The target is the OCT domain of GTPase Obg from Ureaplasma urealyticum serovar 10.

Target sequence: TPKNKELDKTIKIVKVDDHFFEVFGEYLKYWVHRIPLKTQDNLIRFNQKLQSINFNQQLLQAGAIAGDSIKIYDITLEFEE

Starting nanobody, numbered sequentially: EVQLVESGGGLVQPGGSLRLSCAASGFTFKIKRVGWFRQAPGQEREFVALIRISRGTTDYEDSAKGRFTISRDNAKNTVYLQMNSLKPEDTGVYFCAATTFGFLLSDLWFYWGQGTQVTVSS

Structure prediction before any mutation:
Amino acid sequence: TPKNKELDKTIKIVKVDDHFFEVFGEYLKYWVHRIPLKTQDNLIRFNQKLQSINFNQQLLQAGAIAGDSIKIYDITLEFEE
Amino acid sequence: EVQLVESGGGLVQPGGSLRLSCAASGFTFKIKRVGWFRQAPGQEREFVALIRISRGTTDYEDSAKGRFTISRDNAKNTVYLQMNSLKPEDTGVYFCAATTFGFLLSDLWFYWGQGTQVTVSS
């Protein structure tokens, strides 16, 4: 968990191309850099952070469909509804 | 808890065909992707093909394109790998794998079958 203060959980979603979105935000920037996505446990931990901000719902509202690429700083995810 | 069981392996001549099956049981509704991997003796396990359960879209490694087809039968909770124009280089143990996290990186797989042997030799 972050120390010293609560992180802003708002995100900005930018559609870069058909089937490619970038996502920005203080909360996701913090956790992307702290959770190495190389183990099953860490994928679960990171997914919990995404769920806490309704990540999937916000991407759906921005027009994302299953199979689209979602870039969050240094990582790229594949979207699933 | 998801269980995966492969079948359909065997001995086949070069140029022949085999159809592998991956039967899923348990909490199958959580499965987002199913993939096939193979491992030749003394080599690392390599990706062959995957299918996304919700949309049915697929990806293949380069050597499989045009020869292999991954497909699904959701009513049977089964994913197939149709392998045509088989070569001795395709010899190995074929594993199916599944993940329940389709909106995360797709290169990690949580559930694995036991494997089925495919031997391509004259």

All structures were computed, and the effects on binding are predictions that have not been checked by experiment.

## Mutant 1: Gly102Pro and Leu105Pro

With Gly102Pro and Leu105Pro in CDR3, the modelled interface improved greatly. The starting nanobody could not be placed reliably on the target. Now Pro102 formed a backbone-to-backbone hydrogen bond with target Glu80, and Pro105 rested against target Leu37 and Leu77. Proline restricts backbone motion and may have held the loop in a binding shape, although neither substitution was tested alone. This mutant became the baseline.

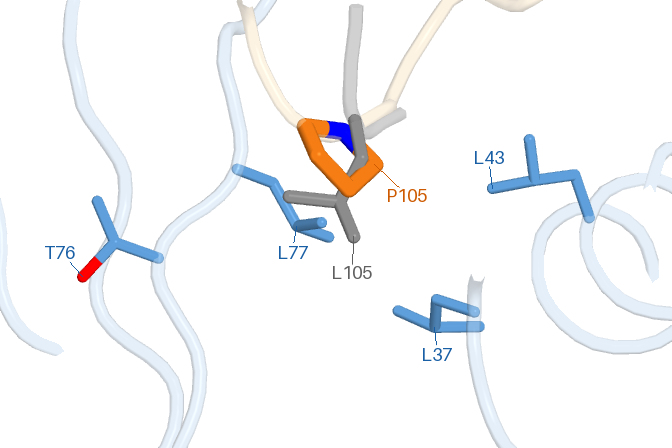
Leu105Pro with target Leu37, Leu43, Thr76 and Leu77, showing the old side chain in gray, the new in orange and target residues in blue. Each close-up shows one of several predicted models, with close polar atoms joined by dashes; a bond that most other predictions lack is treated as absent in the text.

## Mutant 2: Ser54Lys

Ser54Lys in CDR2 reduced predicted binding. Like serine, lysine touched target Glu81, but it formed no salt bridge despite their opposite charges. Binder Arg55 also reached Glu81, while binder Phe103 lost target Asn56. These shifts did not clearly explain the decline, and serine was kept.

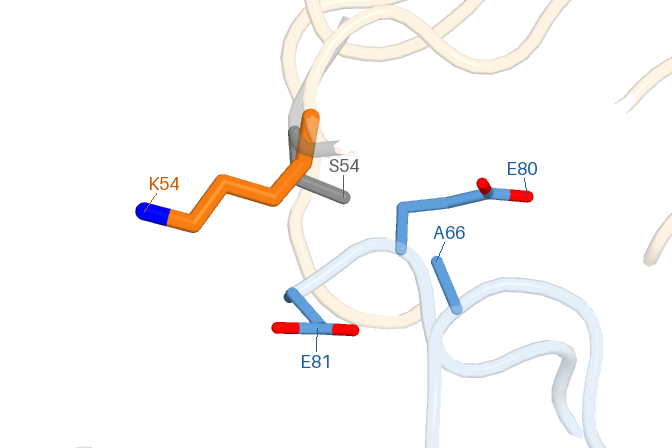
Ser54Lys with target Ala66, Glu80 and Glu81.

## Mutant 3: Phe101Leu

Phe101Leu in CDR3 left predicted binding essentially unchanged. Leucine retained the contacts with Leu43 and Ile44 on a target helix and exchanged Gln40 for Asn47. An aliphatic side chain apparently served this hydrophobic patch as well as a ring. The baseline stood.

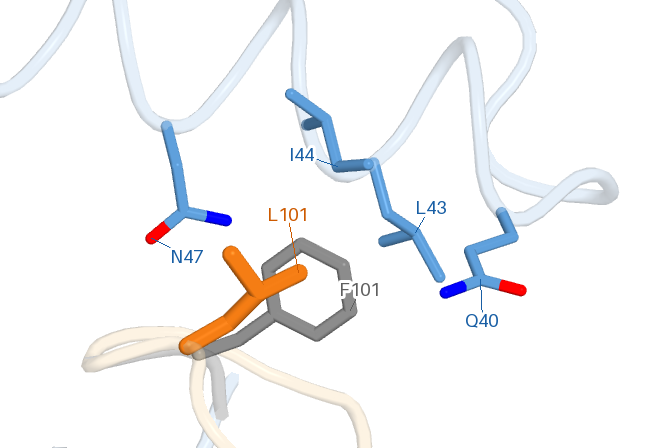
Phe101Leu beside target Gln40, Leu43, Ile44 and Asn47.

## Mutant 4: Pro102Lys

After Pro102Lys in CDR3, predicted affinity was about the same. Lysine preserved the backbone hydrogen bond with target Glu80 and touched target Glu81, which binder Lys32 and Ser54 no longer contacted. The backbone pairing therefore did not require proline, although the baseline retained it.

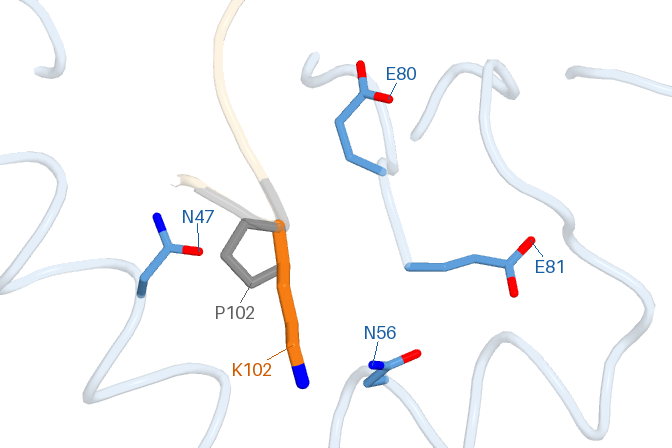
Pro102Lys with target Asn47, Asn56, Glu80 and Glu81.

## Mutant 5: Phe103Val and Leu104Tyr

The CDR3 pair Phe103Val and Leu104Tyr was predicted to destabilize the complex severely, leaving no dependable binding arrangement. In the baseline, Phe103 lay among target Leu50, Phe55, Asn56, Leu59 and Phe79, while Leu104 touched target Leu43 and paired its backbone with that of Glu78. Valine may have underfilled a largely hydrophobic pocket, or tyrosine may have disturbed the pairing. Both were discarded.

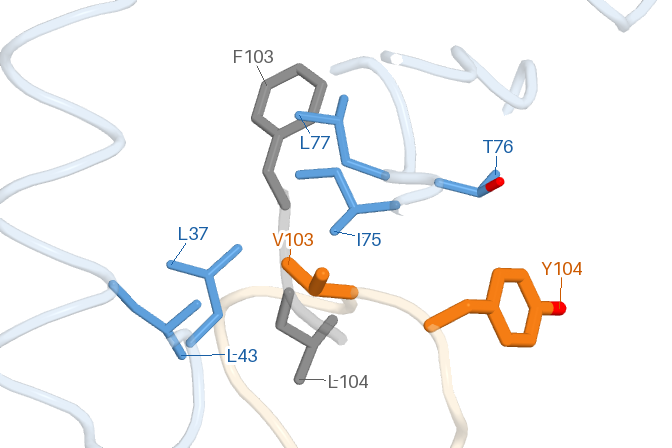
Phe103Val and Leu104Tyr, with the old binder overlaid on the new pose, near target Leu37, Leu43, Ile75, Thr76 and Leu77.

## Mutant 6: Phe101Met

With Phe101Met, the modelled interface deteriorated. Methionine touched target Leu43, Ile44 and Asn47, just as leucine had without penalty. This time, however, binder Pro105 lost target Leu37 and binder Phe110 lost target Thr39. Those losses, or the cost of ordering a flexible side chain, may have been responsible. The baseline stood.

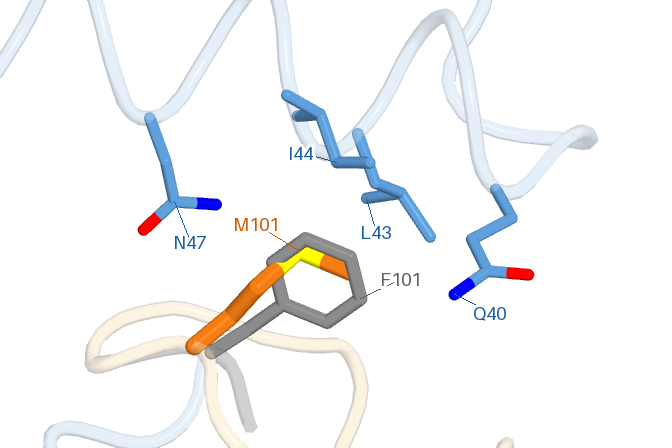
Phe101Met beside target Gln40, Leu43, Ile44 and Asn47.

## Mutant 7: Phe101Val

With Phe101Val, predicted affinity rose slightly. Valine gave up target Gln40 and Leu43, kept Ile44 and gained Asn47, which binder Pro102 now also touched. A compact, branched side chain may have let the loop settle against the helix. Val101 joined the baseline.

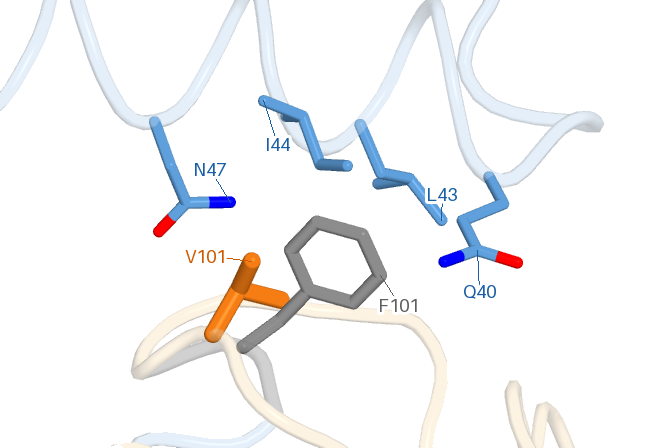
Phe101Val beside target Gln40, Leu43, Ile44 and Asn47.

## Mutant 8: Phe29Ser

Phe29Ser in CDR1 made no appreciable difference to predicted binding. Neither residue had a persistent contact with the target, which probably explained why such a large change in size and polarity was tolerated. It was not carried forward.

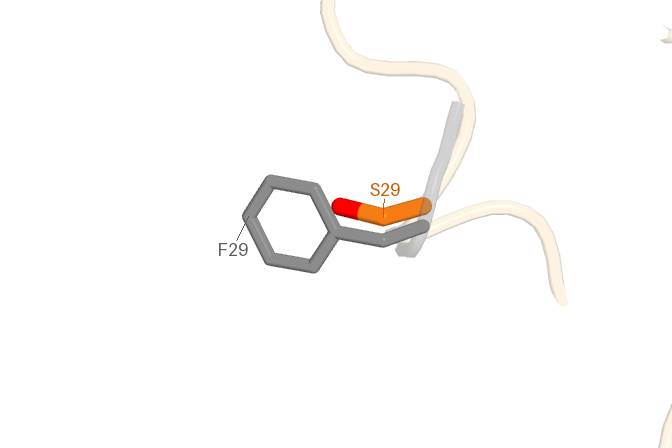
Phe29Ser, with no target residue close enough to show.

## Mutant 9: Val34Met

Val34Met in CDR1 was predicted to destabilize the complex. Neither residue steadily touched the target, yet binder Lys32, Ser54 and Pro102 lost target Glu80, Glu81 and Asn47, respectively, while other contacts formed farther along CDR3. The longer side chain may have displaced the loops indirectly. Valine was retained.

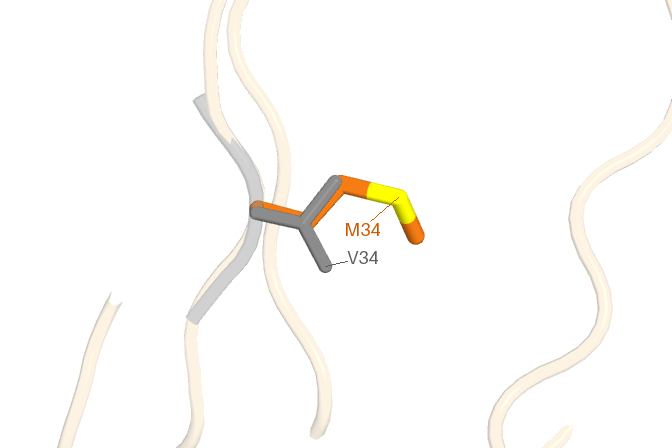
Val34Met, with no target residue near enough to draw.

## Mutant 10: Ser106Thr

Following Ser106Thr in CDR3, predicted affinity fell sharply. Serine had lain against target Glu78, whereas threonine formed a hydrogen bond with it. Among other shifts, binder Lys32 lost target Glu80 and binder Pro102 lost target Asn47. The added methyl group may have strained the loop, but the contacts did not explain so large a penalty. Serine stayed.

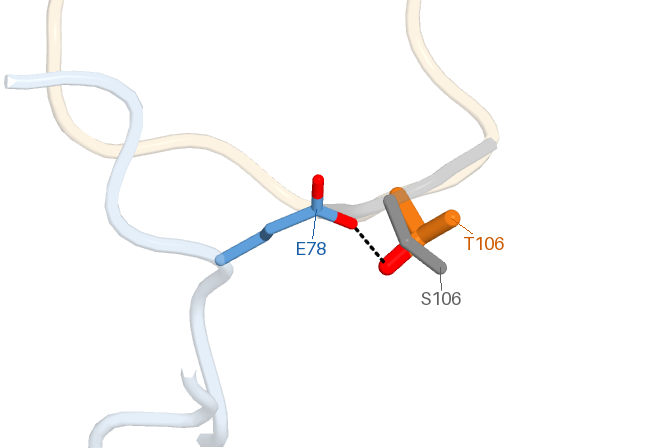
Ser106Thr beside target Glu78.

## Mutant 11: Ser54Lys and Phe110Asp

Combining Ser54Lys in CDR2 with Phe110Asp in CDR3 greatly reduced predicted binding. Lys54 now formed a salt bridge with target Glu81, but binder Arg52 lost target Ala66 and Gly67. Phe110 had covered target Gln40 and Leu43; aspartate kept only Gln40, adding a backbone hydrogen bond to it. Ser54Lys alone had cost less on an earlier baseline, so replacing a hydrophobic ring with a charge probably added to the damage. Neither was adopted.

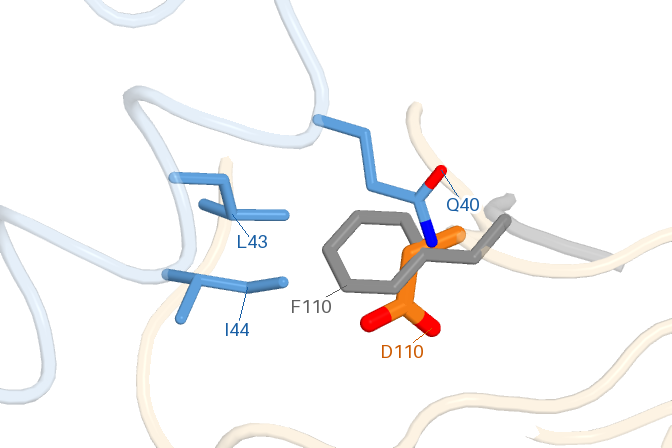
Phe110Asp with target Gln40, Leu43 and Ile44.

## Mutant 12: Arg52Lys and Phe110Asn

With Arg52Lys in CDR2 and Phe110Asn in CDR3, the modelled interface deteriorated so far that the nanobody's position became uncertain. Arg52 had formed salt bridges with target Glu78 and Glu80 and touched Ala66 and Gly67. Lysine keeps the charge but lacks the broad guanidinium group, and asparagine is a poor hydrophobic partner for target Leu43. Either could have contributed, and both were dropped.

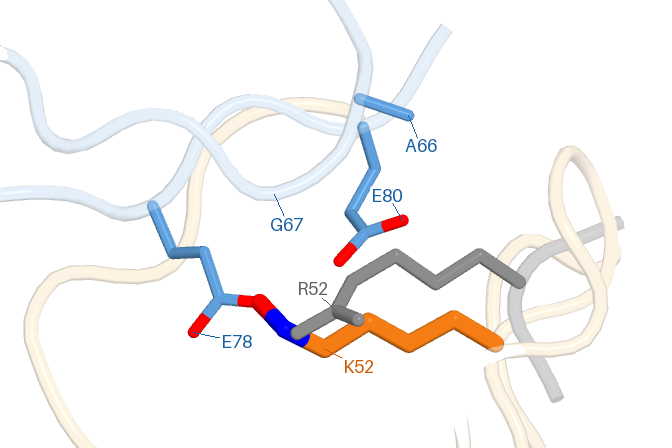
Arg52Lys with target Ala66, Gly67, Glu78 and Glu80.

## Mutant 13: Thr99Val

Thr99Val in CDR3 improved predicted binding. Neither residue made lasting contact with the target, and the other contacts offered no explanation. Exchanging a hydroxyl for a methyl group may have favored packing at the base of the loop. Val99 entered the baseline.

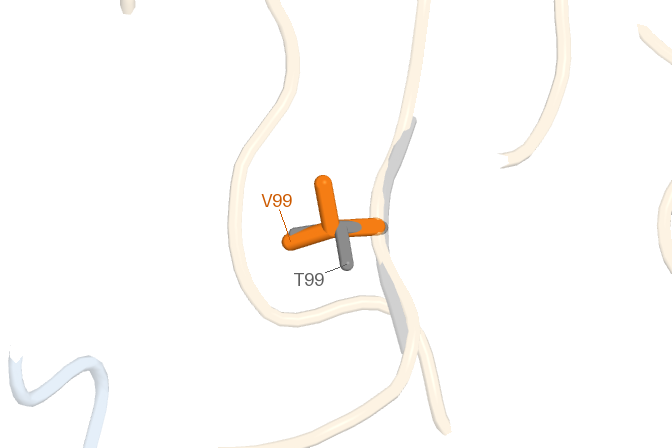
Thr99Val, with no target residue close enough to show.

## Mutant 14: Arg33Phe and Pro102Tyr

Arg33Phe in CDR1 together with Pro102Tyr in CDR3 was predicted to destabilize the complex greatly, and no reliable placement remained. Arg33 had formed salt bridges with target Glu78 and Glu80, which phenylalanine cannot do. Pro102 had touched target Asn47 and Glu81 while pairing with Glu80, and tyrosine may have crowded that site. The effects could not be separated, and the baseline stood.

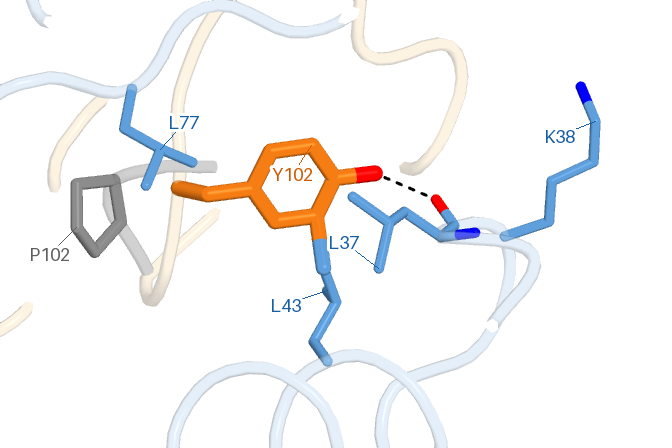
Pro102Tyr, with the old binder overlaid on the new pose, near target Leu37, Lys38, Leu43 and Leu77.

## Mutant 15: Val101Trp

With Val101Trp, predicted affinity fell steeply. Tryptophan kept target Ile44 and Asn47 and reached Gln48, but binder Lys32, Arg52 and Arg55 lost target Glu81, Gly67 and Ile65, respectively. The bulky indole may have shifted the nanobody at the expense of CDR1 and CDR2. Valine was kept.

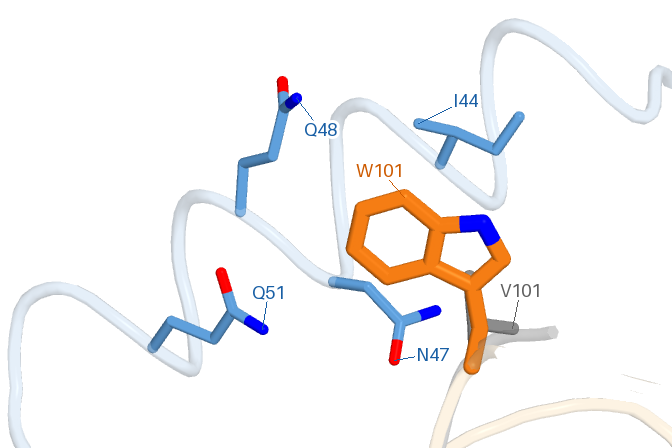
Val101Trp with target Ile44, Asn47, Gln48 and Gln51.

## The best design and what the predictions favor

Mutant 13 ranked highest, with predicted binding far above that of the start. It carried Thr99Val, Phe101Val, Gly102Pro and Leu105Pro.

Final sequence: EVQLVESGGGLVQPGGSLRLSCAASGFTFKIKRVGWFRQAPGQEREFVALIRISRGTTDYEDSAKGRFTISRDNAKNTVYLQMNSLKPEDTGVYFCAAVTVPFLPSDLWFYWGQGTQVTVSS

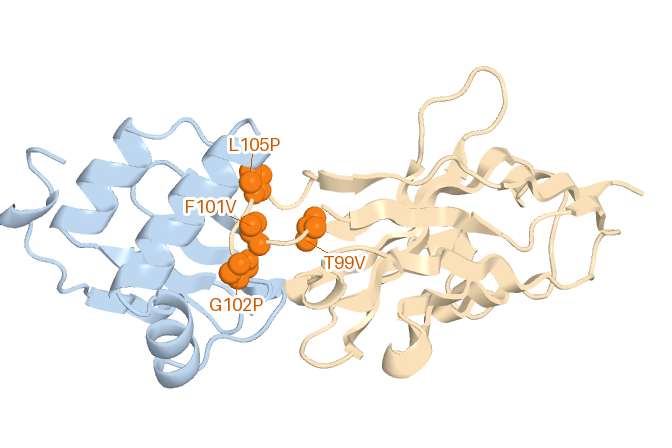
The final complex, with the target in pale blue, the binder in pale orange and side chains that differ from the start as orange spheres.

The predictions favor a CDR3 whose backbone pairs with target Glu80 and Glu78 through positions 102 and 104, and whose side chains cover the adjacent hydrophobic surface. Binder Phe103 occupies the pocket around target Phe55 and Phe79, while binder Leu104, Pro105, Leu108 and Phe110 gather around target Leu43. Prolines at 102 and 105 are favored as a pair, though lysine is tolerated at 102. Valine is preferred at 99 and, narrowly, at 101. The target's acidic stretch suits arginine: binder Arg33 and Arg52 engage Glu78 and Glu80, and binder Arg55 engages Glu81.

In the binder, the predictions disfavor methionine or tryptophan at 101, threonine at 106, methionine at 34 and lysine at 54. They also caution against replacing Arg33, Arg52, Phe103, Leu104 or Phe110, although that evidence comes only from double mutants.